User: The target is glutaredoxin from Gammaproteobacteria, and the binder is a nanobody; residues are numbered straight along each chain.
Target sequence: MTGSAKVTVYTSAFCPYCIWAKRLLAEKPNIELNEIRIDQEPAQADIMVERSGGRMTVPQIFIGELHIGGYDDMAALDRDGRLDPILKESAEADG
Starting nanobody: EVQLVESGGGVVQPGGSLRLSCVASRILSSNSIMAWYRQTPGNQRDWLATIASEGWTEYADSVKGRFTVSRDNAKNTVYLQMNSLRPEDTALYYCRDIFGIYWGQGTLVTVSS

Predicted complex (target, then binder):
């Protein structure tokens, strides 16, 4: 049985790139998406900044513990055919 | 680092209204996203509302229709207009930039007869 890639997306209200990030991820199979609204959970904003090496923007995307970056970073990986292998490796490690 | 000072709390009867203010220590960026929260003893802070610049707002279901968030960037101030107050709205109220690190002392709202 194949596991799911655990993907965490930090978001906030009124964030168009957050919508685009979630839309891209929704097209991928075997994703366990965990959205963290940092405006609703302010302690999570501090955690996002620490995990991202100081980035104070949303979205921030993590596959497992791997920091992908923001939407532009993820979209570039997807265009280069590099996102799907990362997701598959994360799902297999979990499963 | 922007520090924010909440004020405007007090004692009101059920059904009453209050307007809270949150004054920033430096000019609020037009791109800042500000939020209001409240806390009762023994509980975590609950999110109430988020405001981006120029009237983009979102509310928690528990306060939608009763509370209105607004901002006046010229005064470095965010407001929370609270109407139709209920005893369960009794709490310490805070505002913060969503990327902020520190909490102010808050402003106490007590709704009782």
């Amino acid at each position: 049985m194949t596991g799911s890639a655990k993907v965490t997306v930090y978001t906030s209200a009124f964030c168009p790139y957050c919508i685009w990030a979630k839309r891209l991820l929704a097209e991928k199979p075997n994703i366990e998406l965990n959205e963290i609204r940092i405006d609703q959970e302010p302690a999570q904003a501090d955690i996002m900044v620490e995990r991202s090496g100081g980035r104070m923007t949303v979205p921030q995307i993590f596959i497992g513990e791997l920091h992908i970056g923001g939407y532009d970073d993820m979209a570039a990986l997807d265009r280069d055919g590099r996102l799907d292998p990362i997701l598959k490796e994360s799902a297999e490690a979990d499963g | 680092e922007v520090q924010l000072v909440e004020s405007g709390g007090g004692v009101v009867q059920p059904g009453g209204s209050l307007r809270l203010s949150c004054v920033a220590s430096r000019i609020l960026s037009s791109n800042s996203i500000m939020a209001w929260y409240r806390q009762t003893p023994g509980n975590q802070r609950d999110w109430l509302a988020t405001i981006a610049s120029e009237g983009w707002t979102e509310y928690a279901d528990s306060v939608k229709g009763r509370f209105t968030v607004s901002r006046d960037n010229a005064k470095n101030t965010v407001y929370l207009q609270m109407n139709s107050l209920r005893p369960e709205d009794t709490a310490l109220y805070y505002c913060r930039d969503i990327f902020g690190i520190y909490w102010g002392q808050g402003t106490l709202v007590t709704v009782s007869s």
All structures and all effects on binding discussed here come from a structure prediction model, not from a laboratory test. In the first design, two neighbours in CDR3 change together: I98→L and F99→Y. How does it fare?

Reply: The pair is predicted to be strongly deleterious, so the parent stays as it is. In the parent, the binder's I98 packs against the target's D39, while F99 sits among the target's I38, M56, T57 and V58. With both changes, the model no longer places the binder with confidence. Tyrosine's added hydroxyl may suit that largely greasy pocket poorly, but the two changes can't be separated here.

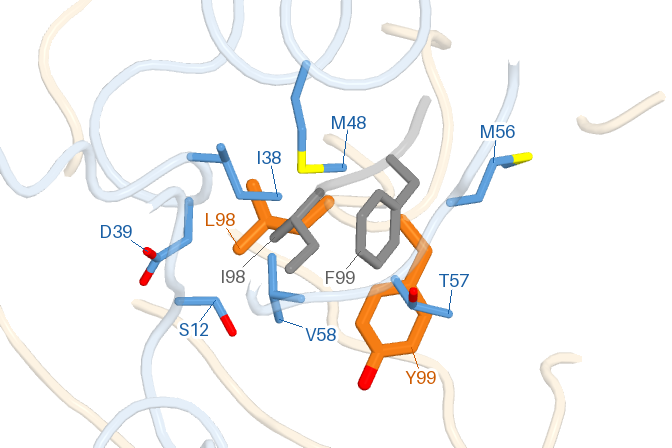
I98→L and F99→Y laid onto the parent's pose, old side chains gray, new ones orange, and target residues including D39, I38, M56 and V58 blue. Only one of the repeated predictions is pictured each time, with dashes for its possible hydrogen bonds; the discussion ignores those that don't recur across predictions.

User: Next is a single change in CDR2, E58→Q. It keeps the side chain's size but removes its charge. What happens?

Reply: A large predicted loss; the parent is kept. The binder's E58 forms a salt bridge with the target's R37, although it also sits close to D39, which carries the same negative charge. Q58 yields no trustworthy pose. The likely reason is that a neutral glutamine can't replace the charge pairing with R37.

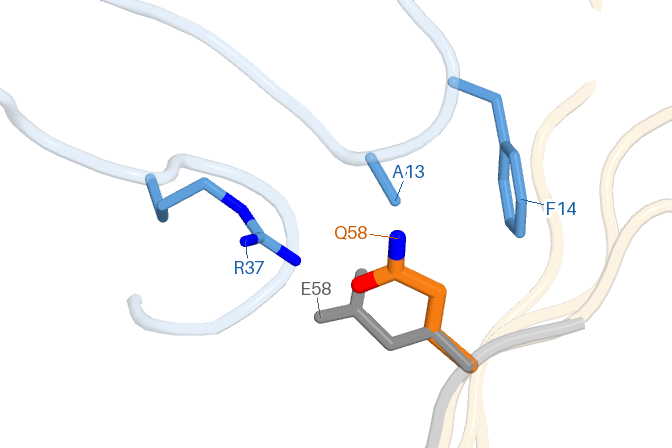
E58→Q laid onto the parent's pose, with the target's R37, A13 and F14.

User: What about T50→H, also in CDR2?

Reply: Predicted affinity is much lower, and the parent doesn't change. T50 is a small residue that packs against the target's A13 and D39 and hydrogen-bonds to D39. With H50, the predicted interface is no longer reliable. Histidine is considerably bulkier, so it may not fit where threonine does.

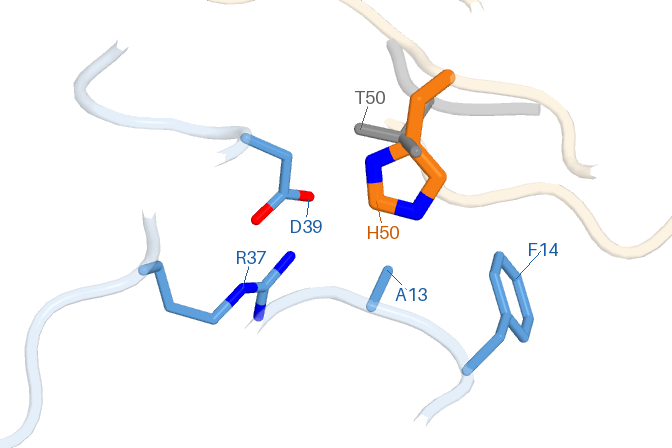
T50→H laid onto the parent's pose, with the target's A13, F14, R37 and D39.

User: The next design pairs T57→W in CDR2 with R96→I in CDR3. Does the combination help?

Reply: No, it is predicted to be strongly deleterious, and neither change is carried forward. The binder's own T57 has no steady contact with the target, and R96 only grazes the target's P42. The model finds no firm pose for the double variant. With so little contact to lose, the contacts don't explain the size of the drop, nor do they show which change matters more.

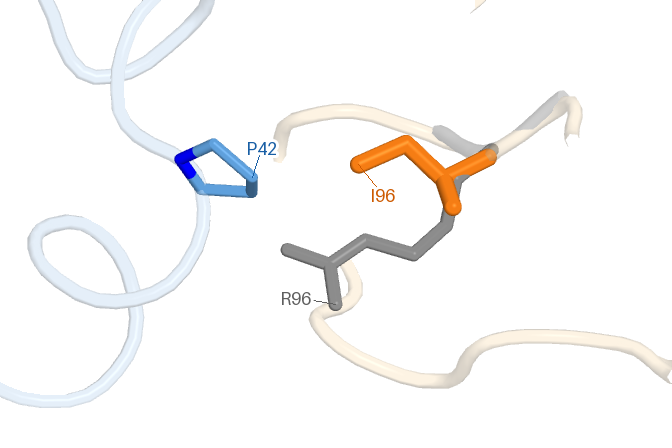
R96→I laid onto the parent's pose, with the target's P42.

User: Back to F99 in CDR3, this time with F99→D alone. How does a negative charge do there?

Reply: Badly: this is another large predicted loss, and the parent keeps F99. The phenylalanine's partners are the target's I38, M56, T57 and V58. D99 leaves the model without a confident placement. A charged side chain is probably a poor match for such a mostly hydrophobic surface.

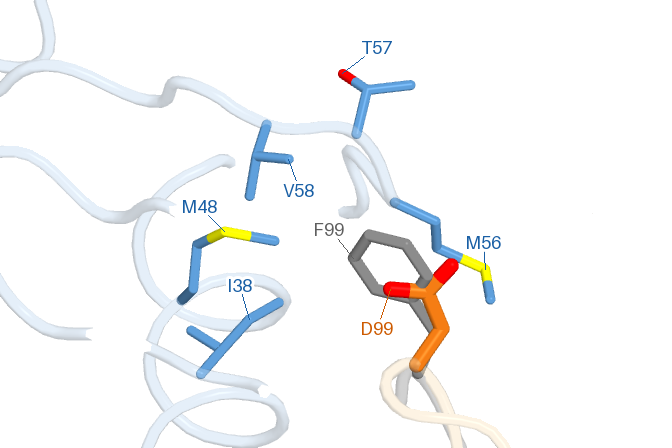
F99→D laid onto the parent's pose, with the target's I38, M48, M56, T57 and V58.

User: Now two CDR2 changes at once, T50→V and E58→T. Are they tolerated together?

Reply: They are not; predicted affinity falls sharply and the parent stands. T50 gives up its hydrogen bond to the target's D39, since valine has no polar group to offer, and E58 gives up its salt bridge with R37. No dependable pose remains. Losing both polar links is a plausible cause, though the design doesn't reveal how much each contributes.

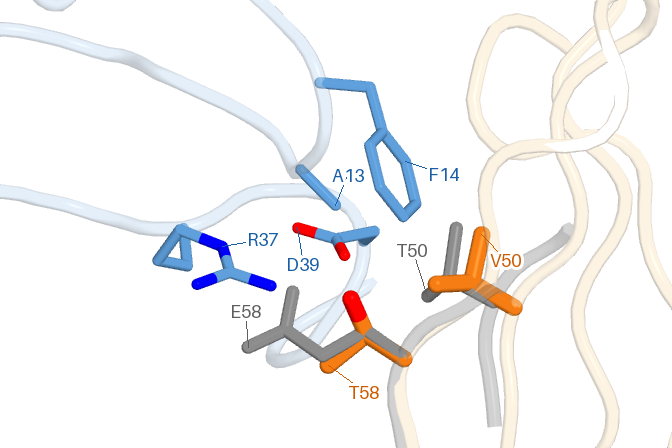
T50→V and E58→T laid onto the parent's pose, with the target's A13, F14, R37 and D39.

User: If F99 is cut back entirely, as F99→G, what does the model say?

Reply: The change is predicted to be strongly deleterious, and F99 remains in the parent. Glycine has no side chain, so nothing can fill the space among the target's I38, M56, T57 and V58. The pose becomes uncertain, probably because that hydrophobic packing has gone.

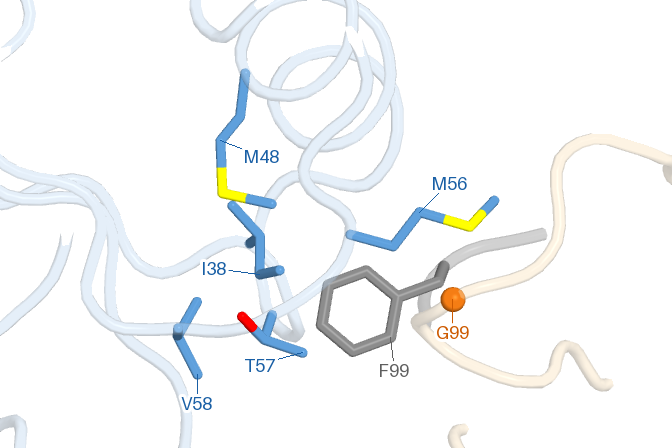
F99→G, with the target's I38, M48, M56, T57 and V58.

User: The next design carries R96→H and F99→R, both in CDR3. What is the effect?

Reply: A plain predicted loss, so neither is kept. R96 had only a marginal contact with the target's P42, whereas F99 had its full set of hydrophobic neighbours. The model doesn't commit to a pose for the pair. A positive charge at position 99 may be as awkward beside those neighbours as a negative one, but R96→H could also play a part.

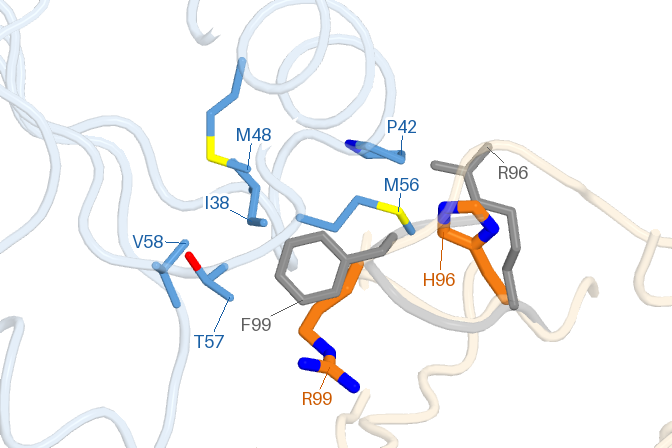
R96→H and F99→R laid onto the parent's pose, with the target's P42, I38, M48, M56, T57 and V58.

User: And I98→P, the residue just before F99?

Reply: Predicted affinity is lower, and the parent retains I98. Isoleucine packs against the target's D39; with P98 that contact can't be confirmed, because the predicted pose is unsure. Proline is rigid, so it may disturb the shape of the loop.

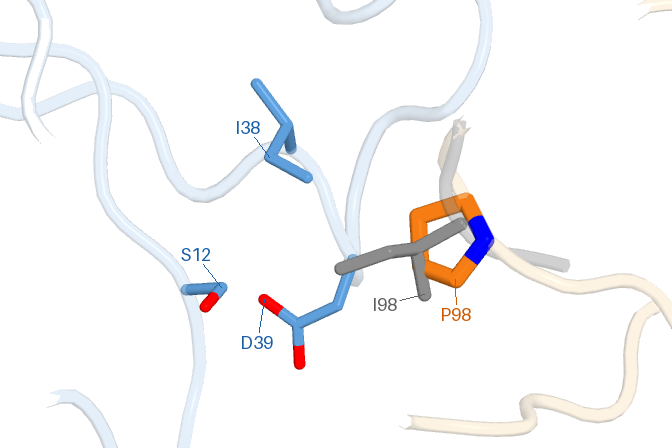
I98→P, with the target's S12, I38 and D39.

User: In CDR2, A52→N swaps a small nonpolar residue for a larger polar one. Which way does it go?

Reply: It is predicted to be beneficial, a clear gain, and N52 joins the parent. Both A52 and N52 pack against the target's F14, so the contact at this position looks much the same. Nearby, the binder's T50 now reaches F14 too. Asparagine's greater size may help cover that ring, though the contacts explain the gain only in part.

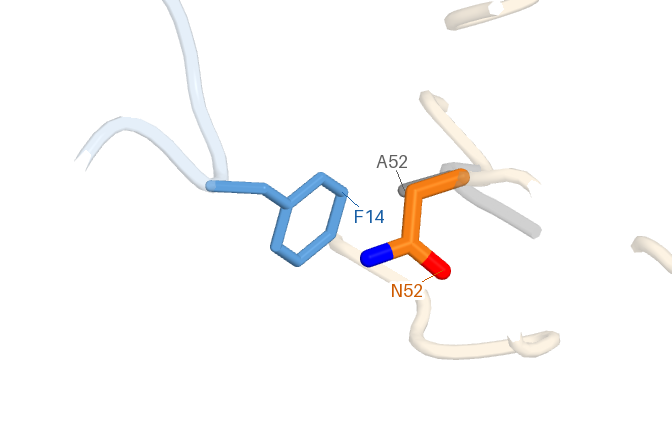
A52→N, with the target's F14.

User: With N52 in place, try F99→T, which is smaller and partly polar.

Reply: This one is predicted to be deleterious, and F99 stays. In the current parent, F99 packs on the target's I38, M48, M56, T57 and V58. T99 keeps only M56, where its side chain also makes a hydrogen bond to the backbone. That new bond apparently doesn't make up for the lost hydrophobic packing.

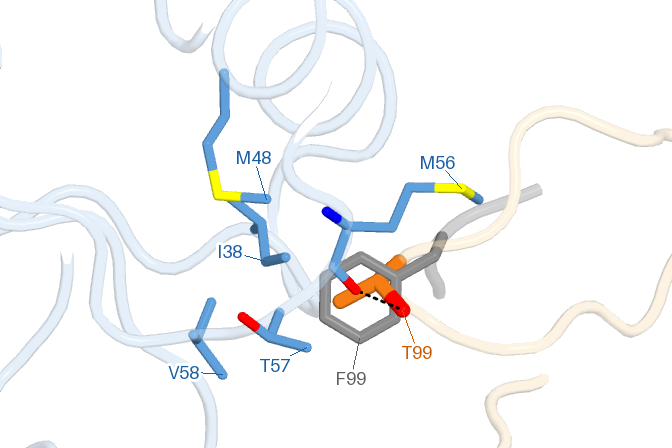
F99→T, with the target's I38, M48, M56, T57 and V58.

User: What if position 52 loses its side chain, N52→G?

Reply: A large predicted loss follows, and the parent keeps N52. The asparagine packs against the target's F14; glycine has no side chain to do so, and the model loses its confident pose. Some side chain here seems to be needed to cover F14.

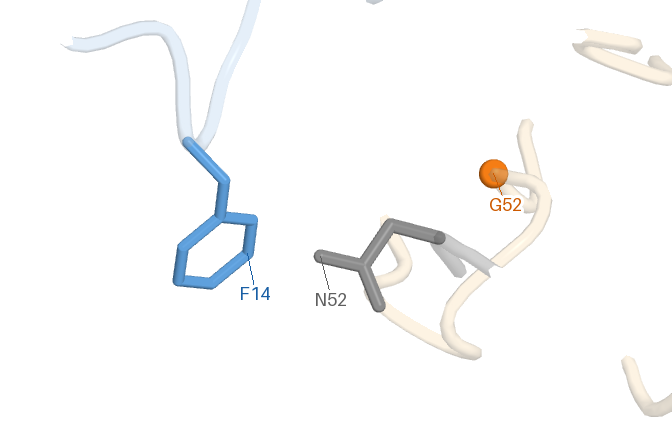
N52→G, with the target's F14.

User: I98→L appeared earlier alongside F99→Y. How does it do by itself?

Reply: On its own it still carries a predicted loss, and I98 is retained. Yet L98 gains neighbours: it packs on the target's S12 and I38 as well as D39, where I98 packs on D39 alone. The contacts therefore don't explain the result. More contacts need not mean stronger predicted binding.

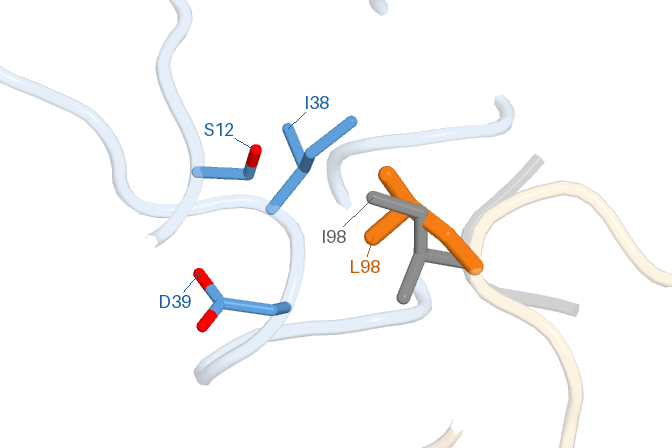
I98→L, with the target's S12, I38 and D39.

User: Next come W56→E in CDR2 and I101→L in CDR3, together.

Reply: The pair is predicted to be beneficial, and both changes enter the parent. W56 packs on the target's F14, and so does E56, despite being smaller and charged. Neither I101 nor L101 has a steady contact with the target. The contacts don't account for the gain, and it can't be assigned to either change.

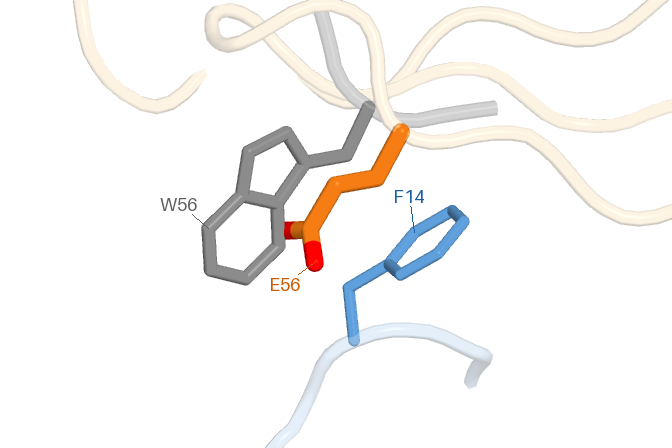
W56→E, with the target's F14.

User: E58→K reverses the charge in CDR2. Is that better than neutralising it?

Reply: It is also predicted to be deleterious against its own parent, a plain loss, so E58 remains. The salt bridge with the target's R37 disappears, and K58 packs on A13 and F14 instead. Lysine and R37 are both positive, so they would be expected to repel each other. Relief from E58's closeness to the negative D39 evidently doesn't compensate.

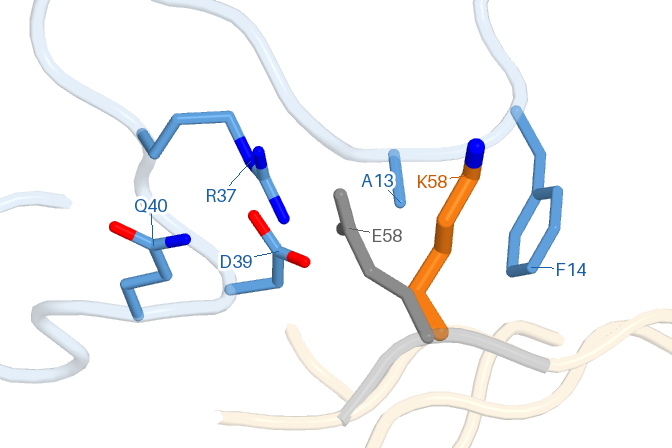
E58→K, with the target's A13, F14, R37, D39 and Q40.

User: Now I51→F, again in CDR2, which trades an aliphatic side chain for an aromatic one.

Reply: Predicted affinity is higher, and F51 is carried forward. Before and after the change, residue 51 makes only a glancing contact with the target's F14. The listed contacts thus give little reason for the improvement; a larger aromatic side chain may support the loop around it, but that is a guess.

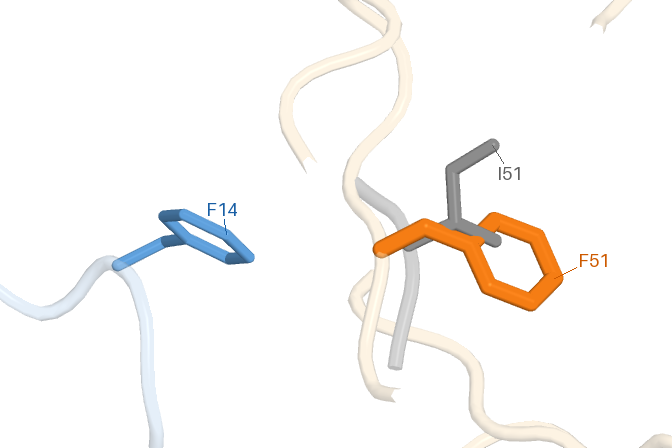
I51→F, with the target's F14.

User: And I33→L in CDR1, a swap between two similar aliphatic residues?

Reply: The change is predicted to be neutral, so the parent stays without it. I33 and L33 alike lightly touch the target's S12, A13 and F14. With size and greasiness nearly the same, little difference would be expected.

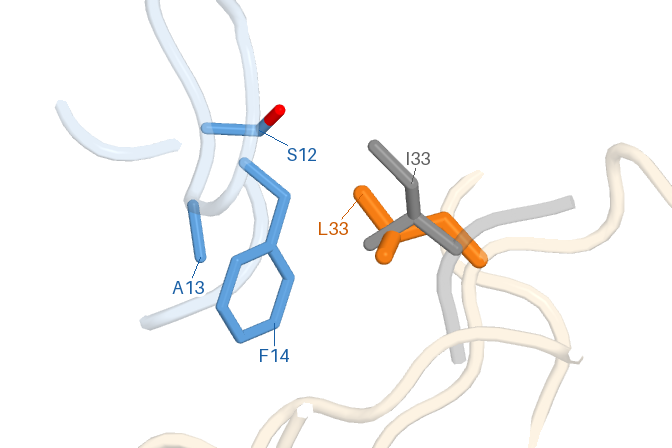
I33→L, with the target's S12, A13 and F14.

User: Which design is the overall best, and what does this target want from a binder?

Reply: The best is the parent as it now stands, with I51→F, A52→N, W56→E and I101→L. Its predicted gain over the starting nanobody is large, and its modelled interface is confident.
Final nanobody: EVQLVESGGGVVQPGGSLRLSCVASRILSSNSIMAWYRQTPGNQRDWLATFNSEGETEYADSVKGRFTVSRDNAKNTVYLQMNSLRPEDTALYYCRDIFGLYWGQGTLVTVSS

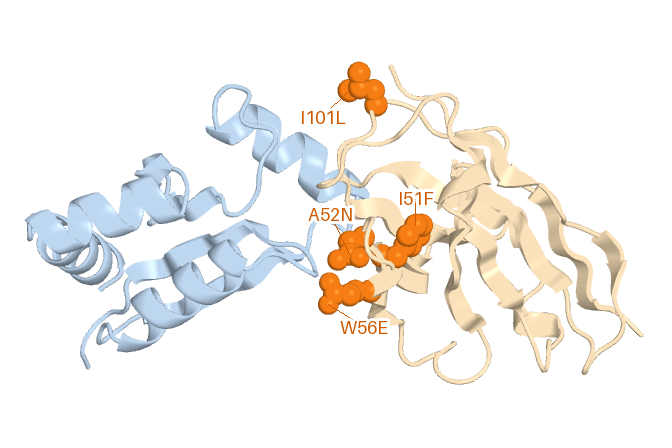
The whole final complex, with the target in pale blue, the binder in pale orange, and the changed side chains I51→F, A52→N, W56→E and I101→L as orange spheres.

The predictions favor a hydrophobic anchor at position 99. F99 fills a pocket formed by the target's I38, M48, M56, T57 and V58, and aspartate, glycine and threonine each lose there on their own. Tyrosine and arginine also appear in losing designs, but only alongside other changes. Next to it, I98 is best left alone: both leucine and proline are predicted to be worse.

Position 58 wants a negative charge to pair with the target's R37, even with D39 nearby. Glutamine and lysine each lose, and threonine does so in a pair. At position 50, a small side chain that can hydrogen-bond to D39 looks best; histidine loses alone, and valine loses together with E58→T.

Around the target's F14, N52 is favored over both alanine and glycine. F51 is favored over isoleucine, and E56 is acceptable, though its benefit can't be separated from that of L101. The framework residues Y37, W47 and W103 were never varied. In the model, Y37 hydrogen-bonds to the backbone of D39 and packs on P42, W103 also packs on P42, and W47 packs on Q40, so keeping them is the cautious choice.

What to avoid, then, is charge or lost bulk at position 99, loss of the negative charge at 58, a bulky residue at 50, and a bare glycine at 52.